Q: A glycine lies on the face of a helix in SepF, a cell division protein from Frankiaceae, leaving a spot with no side chain in the middle of the site. That protein is the target for a 77-residue minibinder.

The target sequence, possibly a single domain, is: MDATTPRKARARATVPTVAPTTYDDFRQPVDRLCDGIPMLVDFDHGGEQLERRFLDFAAGAVYALSGHIERIAPHAYLLVPSGVDLPPEDVHHLRERHLARRHSPAPGISVRRF

The starting binder is: PNLSNKEAAKLAGDFGFKYYGAIDDPKLSVGEVVKKTLEKIKKKLSKKDARRVVNIIMKHFPAAAERYPDIFEEALQ

Co-folded model of the target and the binder:
């Protein structure tokens, strides 16, 4: 029964990703959060110092907006605005996509050419 | 003109950034950083808006408020 009627409407929301490279980049996620837009903040290539400094900033900024922060993978944080409902399957998909991107396929032999 | 939630959040974020940064840096005085940060907020804002931001900061950084009660009391004036 459930296989024929996929859920719609709520799948229109996107979760944009930002990868900060400077301290000035910390404020853009706050602007989006105030607009009711959840954000994935990715530090895979930003370094642990920048990541730590972001969490210091977010401790004030996200709480002031009554939002929350969820670490979905190492070095990756989901910022959720107050009043936004992200279904667990969407969070799970975000985590899986992020981890798949991080775990690039091992070097292997291409099967064929066109 | 009322302070927006966006601007209040960024000021609370700047406080967290500077406060925790000062805790981790032995060259910085945490009390002086807290004092200077709250003074900047007071200079930027009306008395009403500054009190709003300082109250947000005290709510979310209670250890700072307990450690530097005189600084926060002055900031609320």
């Amino acid at each position: 029964m459930d296989a024929t009627t996929p859920r719609k409407a709520r799948a229109r929301a996107t979760v944009p990703t930002v990868a900060p490279t400077t301290y000035d980049d910390f404020r853009q996620p706050v602007d989006r959060l105030c607009d009711g837009i959840p954000m994935l903040v990715d530090f895979d290539h930003g370094g642990e110092q920048l990541e730590r400094r972001f969490l210091d900033f977010a401790a004030g900024a996200v709480y002031a907006l009554s939002g929350h922060i969820e670490r979905i993978a190492p070095h990756a944080y989901l910022l959720v605005p107050s009043g936004v409902d992200l279904p667990p399957e969407d969070v799970h998909h975000l985590r899986e996509r992020h981890l798949a991107r991080r775990h690039s396929p091992a070097p292997g032999i291409s099967v064929r050419r066109f | 003109p009322n302070l927006s939630n966006k601007e209040a959040a960024k000021l609370a974020g700047d406080f967290g950034f500077k406060y925790y940064g000062a805790i981790d840096d032995p060259k910085l005085s945490v009390g002086e950083v807290v004092k200077k940060t709250l003074e900047k907020i007071k200079k930027k804002l009306s008395k009403k808006d500054a009190r709003r931001v300082v109250n947000i900061i005290m709510k979310h950084f209670p250890a700072a408020a307990e450690r530097y009660p005189d600084i926060f009391e002055e900031a609320l004036q």

How do they meet?

A: The structures and effects on binding are all computed, so they are presumably sensible estimates, but none is measured. The binder's first helix supplies most of the interface, with Ala12 over that glycine, target Gly60, and Phe17 among target Tyr23, Phe26, Arg53 and Phe57. Its third helix and the following loop reach target Ala59, Gly60, Tyr63 and Ala64. Each trial makes substitutions in the incumbent, the best binder so far.

Q: What comes of Phe17 to Met, Tyr20 to Phe and Arg67 to Glu?

A: The modelled interface deteriorates sharply, leaving no reliable placement for the binder. In the incumbent, Phe17 meets the target's aromatic cluster, Tyr20 rests on target Asp56, and Arg67, in the fourth helix, has no lasting contact. The first-helix substitutions are the likelier causes, though neither is isolated.

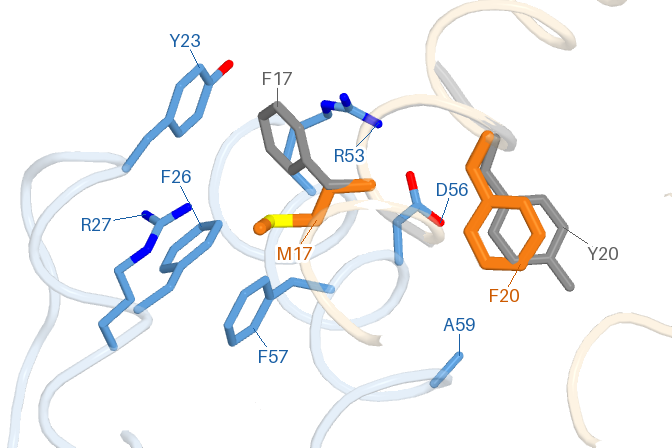
Phe17 to Met and Tyr20 to Phe on the earlier pose, with old side chains gray, new ones orange, and target residues including Tyr23, Asp56 and Phe57 blue. Dashes in these pictures mark polar contacts in a single prediction; a bond that most other predictions lack is treated as absent in the text.

Q: And Phe17 to Met and Tyr20 to Phe with Gly16 to Ala?

A: That is also predicted to bind far worse, with no dependable pose. Binder Gly16 only grazes target Asp56 in the incumbent. Suspicion falls on the pair shared with the previous trial, although alanine could add crowding.

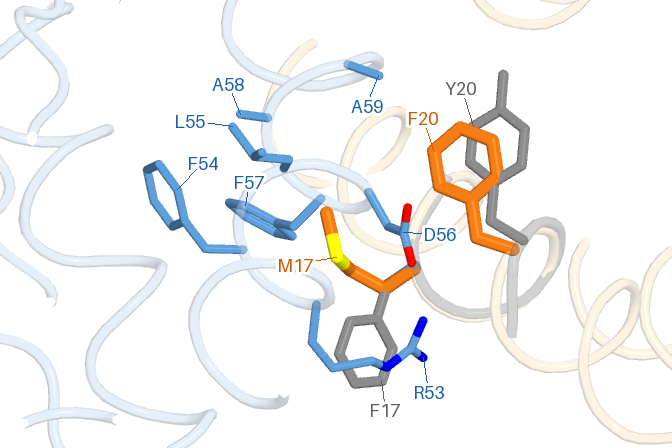
Phe17 to Met and Tyr20 to Phe, laid onto the earlier pose near target Arg53, Asp56 and Phe57.

Q: What does Phe17 to Glu do alone?

A: Predicted binding is far worse, and the binder's position becomes uncertain. A carboxylate probably pays heavily for shedding water among the target's aromatic rings, and cannot replace phenylalanine's broad nonpolar surface.

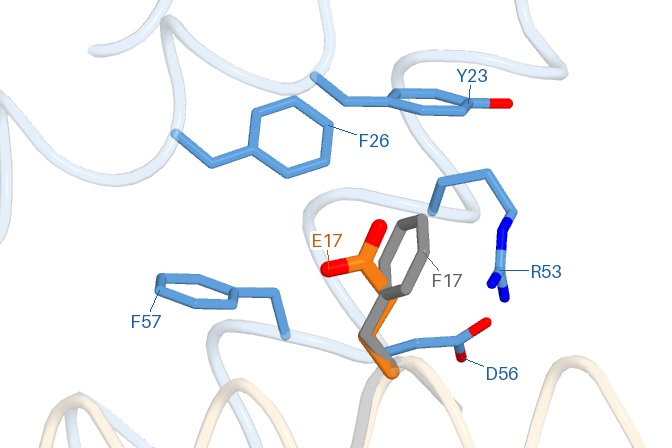
Phe17 to Glu on the earlier pose, among target Tyr23, Phe26, Arg53 and Phe57.

Q: How about Lys10 to Tyr, Tyr20 to Arg and Lys59 to Glu?

A: The modelled interface improves, and all three substitutions enter the incumbent. Tyr10 lies against target Arg27 and Val30 as lysine did, but trades the salt bridge with target Asp31 for a hydrogen bond. Arg20 forms a salt bridge with target Asp56 and extends along target Arg52 and Arg53. Position 59, in the third helix, makes no sustained contact either way. Binder Asp14 also gives up its salt bridge to target Arg27 and hydrogen-bonds to target Tyr23. This trial alone cannot divide the credit.

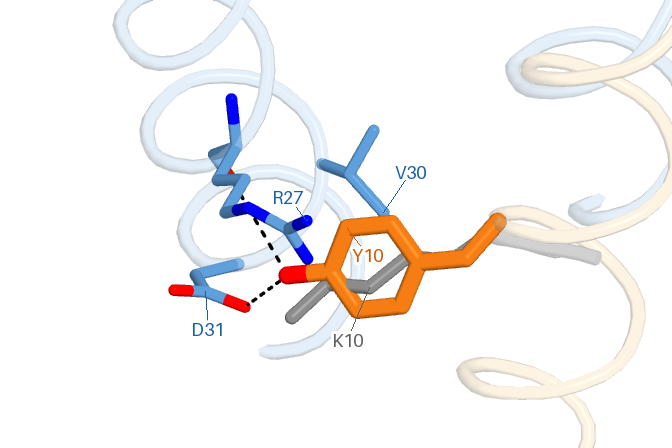
Lys10 to Tyr beside target Arg27, Val30 and Asp31.

Q: What happens with Gly13 to Ala?

A: The design is predicted to bind far worse and has no trustworthy pose. Gly13, in the first helix, skims target Phe57, Gly60 and Ala61. The helices seem to approach so closely that even a methyl group is too much.

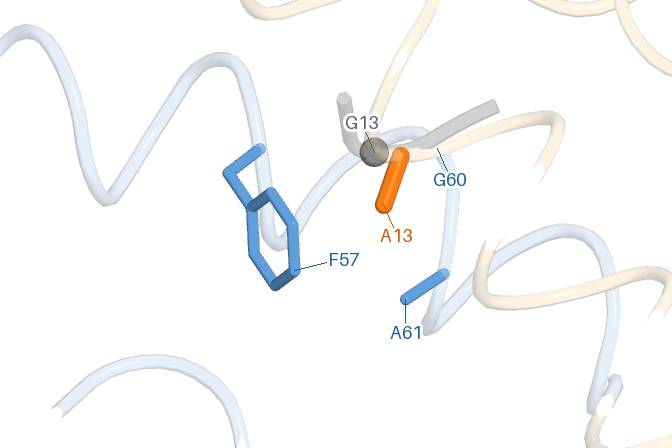
Gly13 to Ala opposite target Phe57, Gly60 and Ala61.

Q: And Gly21 to Asp, His60 to Trp and Phe61 to His?

A: The modelled interface deteriorates greatly. Asp21 gains a salt bridge with target Arg53, and Trp60 spreads from target Tyr63 onto Ala59 and Gly60. In the loop, His61 hydrogen-bonds to the backbone of target Asp56 but abandons phenylalanine's contact with target Ala59 and Gly60. Binder Phe17 loses its backbone hydrogen bond to target Arg53, and binder Asp24 switches from target Arg52 to Arg53. The new contacts may come at the expense of a better overall fit.

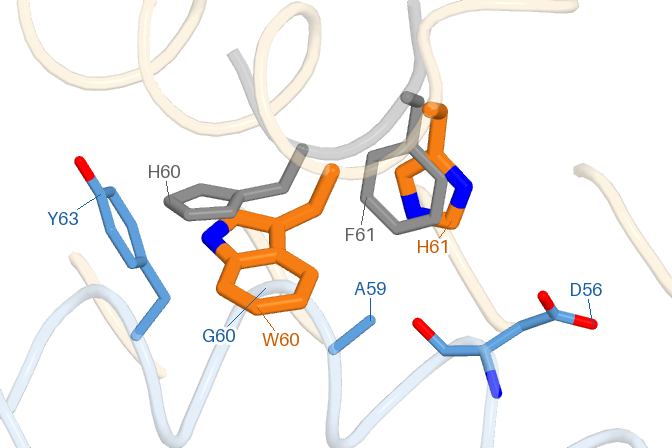
His60 to Trp and Phe61 to His near target Asp56, Ala59, Gly60 and Tyr63.

Q: What about Tyr10 to Arg, Arg20 to Phe and Asp24 to Gly?

A: Far worse binding is predicted, with no settled arrangement. These substitutions remove the side chains that bond to target Asp31, Asp56 and Arg52, respectively, and glycine may also loosen the first helix. Their separate costs are unknown.

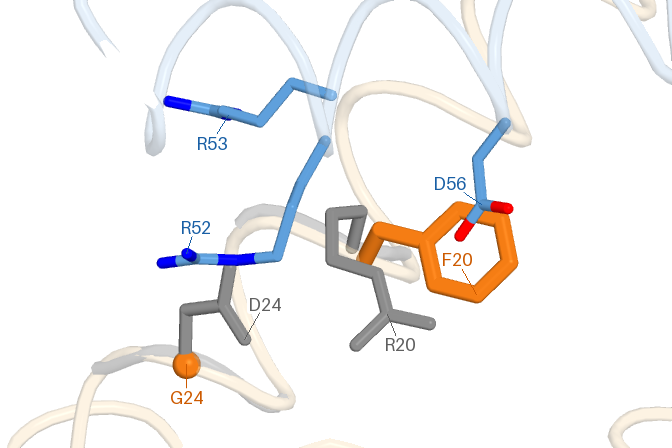
Arg20 to Phe and Asp24 to Gly on the earlier pose, beside target Arg52, Arg53 and Asp56.

Q: How do Phe17 to Met, Arg20 to Phe and Lys35 to Arg fare?

A: The modelled interface deteriorates. Met17 reaches target Phe26 and Phe57 but misses Tyr23, and the backbone hydrogen bond to target Arg53 goes. Phe20 touches target Asp56 without pairing with its charge, and binder Asp24 now lies near that like charge. Position 35, in the second helix, stays out of the interface.

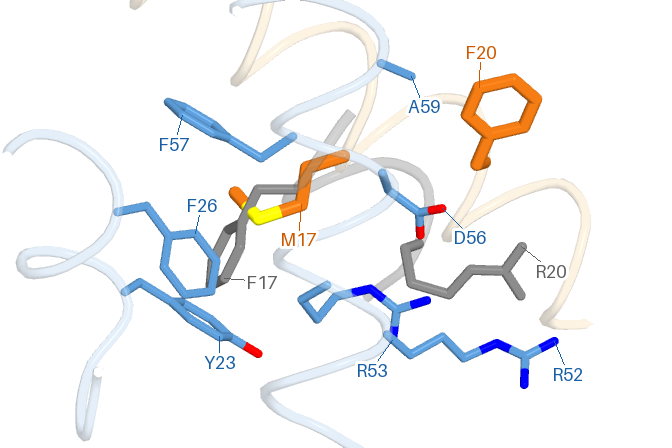
Phe17 to Met and Arg20 to Phe with target Tyr23, Phe26, Arg53, Asp56 and Phe57.

Q: What does Ala9 to Ile give?

A: It is predicted to bind much worse. Ala9, in the first helix, nestles against target Ala61 and Leu65; isoleucine keeps both and adds target Cys34. However, binder Phe61 loses touch with target Gly60, suggesting that the branched side chain props the surfaces apart.

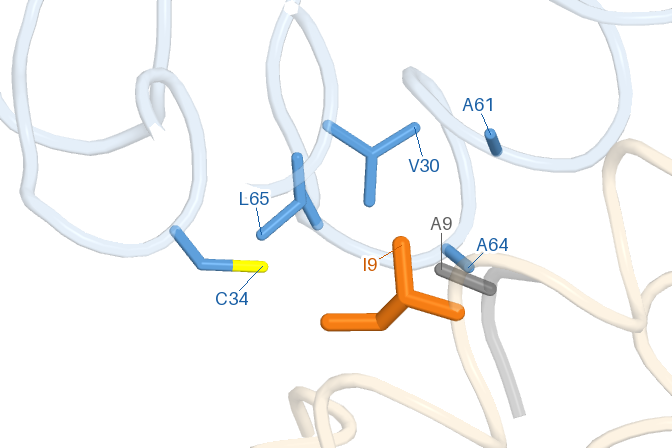
Ala9 to Ile near target Cys34, Ala61 and Leu65.

Q: And Phe17 to Met, Arg20 to Tyr and Gly21 to Lys?

A: Predicted binding is worse. Met17 again misses target Tyr23, which also loses its hydrogen bond with binder Asp14. Tyr20 contacts target Asp56 without a salt bridge, while Lys21 lies against target Arg53, a possibly unfavorable meeting of positive side chains.

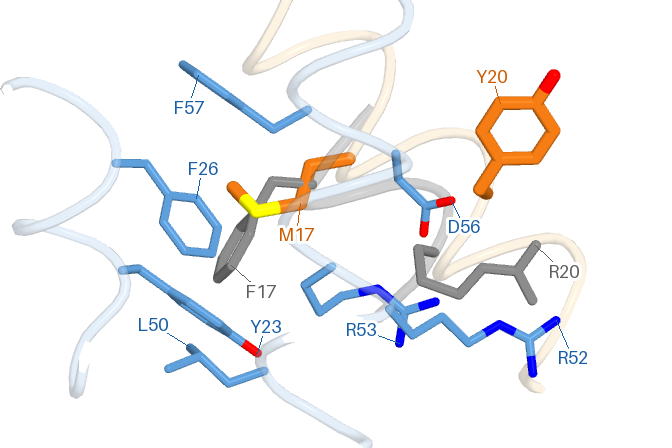
Phe17 to Met and Arg20 to Tyr among target Tyr23, Phe26, Arg53, Asp56 and Phe57.

Q: What follows from Ala9 to Glu?

A: The modelled interface deteriorates severely, and no convincing pose remains. Glutamate brings both bulk and charge to alanine's place beside target Ala61 and Leu65. Together with isoleucine, it suggests that this spot suits a small nonpolar residue.

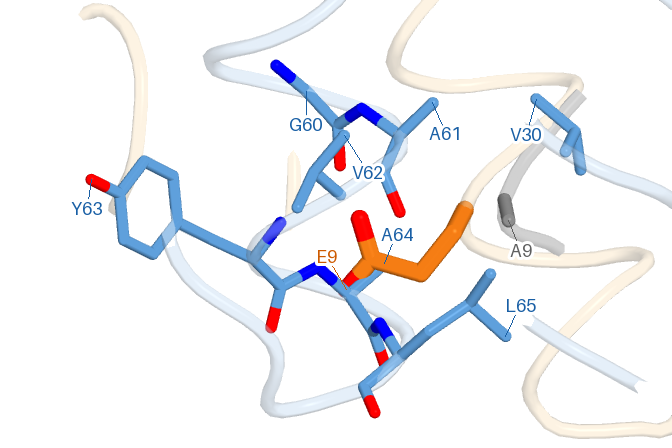
Ala9 to Glu on the earlier pose, near target Val30, Ala61, Ala64 and Leu65.

Q: How about Ala12 to Val, Gly16 to Ala and Phe17 to Met?

A: This variant is predicted to bind worse. Val12 keeps target Gly60 and adds Ala64, while Ala16 only brushes the target. Met17 once more lacks target Tyr23, and binder Arg20 slips off target Arg52 and Arg53. Either the missing ring or the added bulk could be responsible.

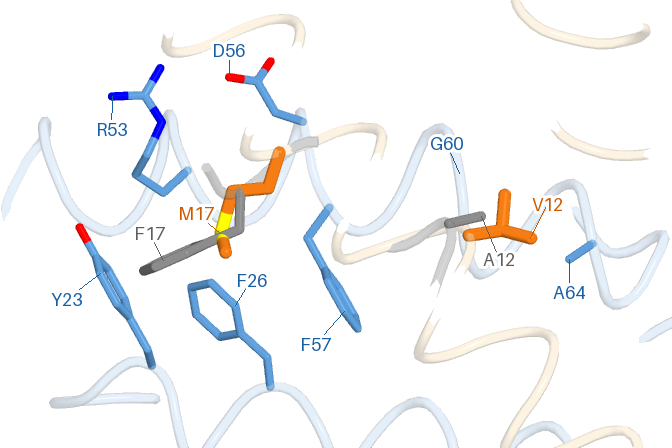
Phe17 to Met and Ala12 to Val with target Tyr23, Phe57, Gly60 and Ala64.

Q: And Asn5 to Gln, Ala12 to Leu and Asp14 to Met?

A: The modelled interface deteriorates by a wide margin. Gln5, like asparagine, scarcely reaches the target. Position 12 shifts from target Gly60 to Ala64, and position 14 exchanges its hydrogen bond to target Tyr23 for contact with Phe57. Binder Lys6 moves its salt bridge from target Asp31 to Asp35, binder Glu7 pairs with target Arg27, and binder Ala9 leaves target Ala61. Together these suggest a displaced first helix.

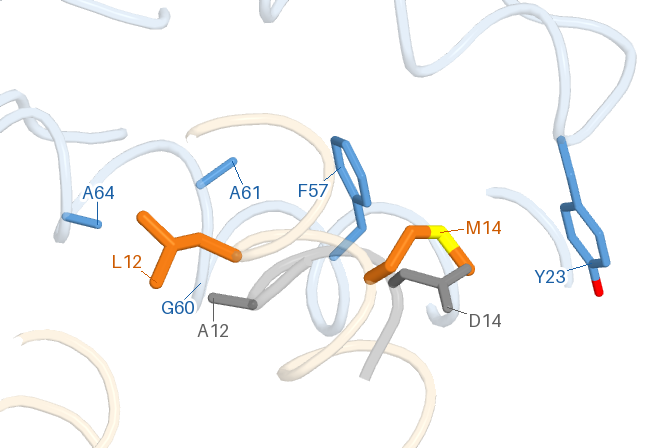
Ala12 to Leu and Asp14 to Met near target Tyr23, Phe57, Gly60 and Ala64.

Q: What does Phe17 to Arg do?

A: It is predicted to bind worse. Arginine touches the same target residues as phenylalanine, but the backbone hydrogen bond to target Arg53 disappears, as does the bond from binder Asp14 to target Tyr23. Its long stem and flat tip may partly imitate a ring, which glutamate presumably does less well.

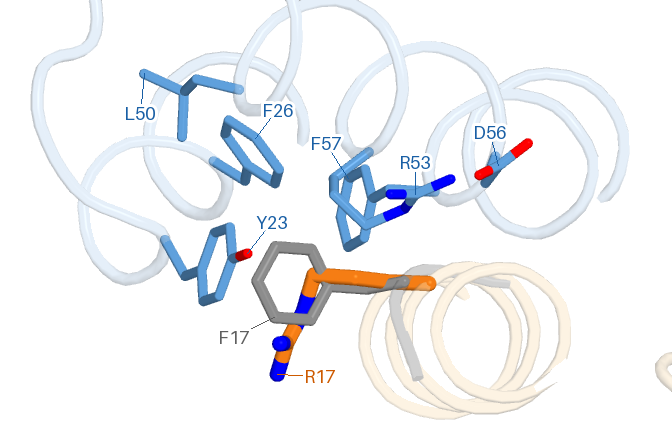
Phe17 to Arg among target Tyr23, Phe26, Arg53 and Phe57.

Q: What about Asp14 to Trp, Gly16 to His and Phe17 to Val?

A: Predicted binding is far worse, and the binder cannot be placed with confidence. The substitutions remove the acid that bonds to target Tyr23, add a ring close to target Asp56, and shorten the side chain in the aromatic cluster. Any of these could contribute.

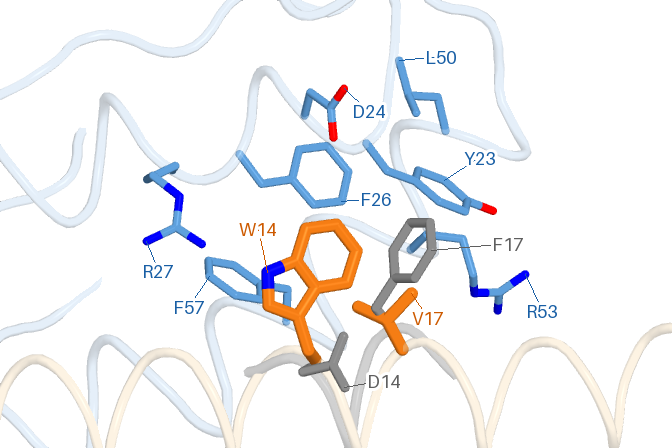
Phe17 to Val and Asp14 to Trp near target Tyr23, Phe26, Arg27 and Phe57.

Q: And Gly16 to Asn by itself?

A: The modelled interface deteriorates. Where glycine lightly touches target Asp56 and Phe57, asparagine hydrogen-bonds to the Asp56 backbone. Yet binder Arg20 leaves target Arg52 and Arg53, and binder Lys6 loses its salt bridge with target Asp31. Making room for a side chain apparently costs more than the new bond returns.

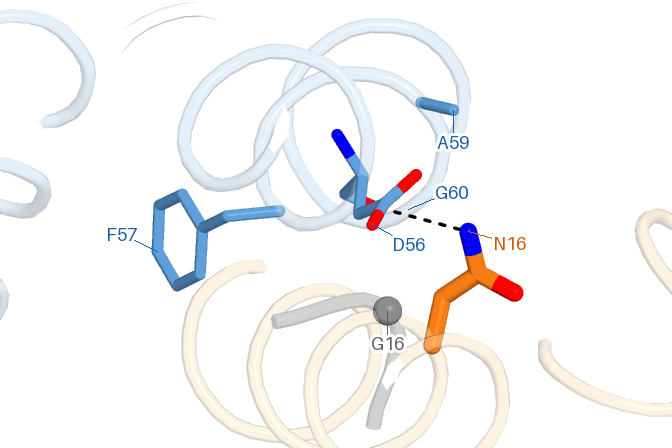
Gly16 to Asn beside target Asp56, Phe57, Ala59 and Gly60.

Q: How does Arg20 to Tyr compare?

A: The modelled interface holds about level, so the incumbent keeps arginine. Tyrosine still rests on target Asp56, without the salt bridge or the reach to target Arg52 and Arg53. Since this restores the starting residue at little apparent cost, the earlier gain probably owes more to binder Tyr10 or Glu59, of which only Tyr10 steadily touches the target in the incumbent.

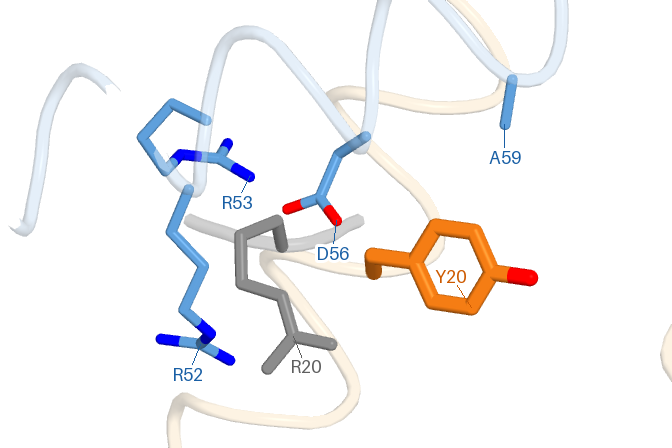
Arg20 to Tyr near target Arg52, Arg53 and Asp56.

Q: What comes of His60 to Ser?

A: The design is predicted to bind better and becomes the incumbent. Serine keeps histidine's contact with target Tyr63, and binder Ile56 and Glu59 now meet that ring too. The smaller side chain probably lets the third helix settle closer around it.

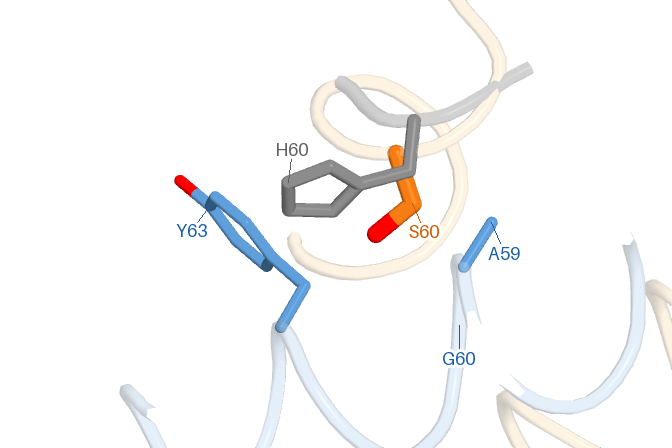
His60 to Ser beside target Ala59, Gly60 and Tyr63.

Q: Which design is best overall?

A: The one carrying Lys10 to Tyr, Tyr20 to Arg, Lys59 to Glu and His60 to Ser. It is predicted to bind far better than the start, with a confidently modelled interface.

Its sequence is: PNLSNKEAAYLAGDFGFKYRGAIDDPKLSVGEVVKKTLEKIKKKLSKKDARRVVNIIMESFPAAAERYPDIFEEALQ

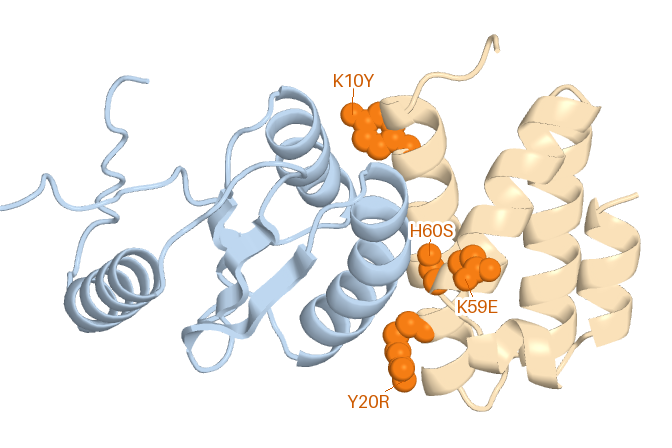
The whole final complex, with the target pale blue, the binder pale orange and side chains that differ from the start as orange spheres.

Q: What does this target want from a binder?

A: The predictions favor a first helix that lies close against the target, with Phe17 in the cluster of target Tyr23, Phe26 and Phe57. They favor small residues along the closest approach: Ala9, Gly13 and Gly16, and less certainly Ala12, which changes only alongside other positions.

Around that core, the favored binder has polar partners for the target's side chains: Lys6 and Tyr10 for target Asp31, Asp14 for target Tyr23, and Asp24 for target Arg52. Arginine and tyrosine serve about equally at position 20, over target Asp56. Further along, a small Ser60 joins Ile56 and Glu59 around target Tyr63, while binder Phe61 covers target Ala59 and Gly60.

The predictions argue against charge at binder positions 9 and 17, giving up the ring at 17, and added bulk at 9, 13 or 16, even when the larger side chain gains a contact of its own.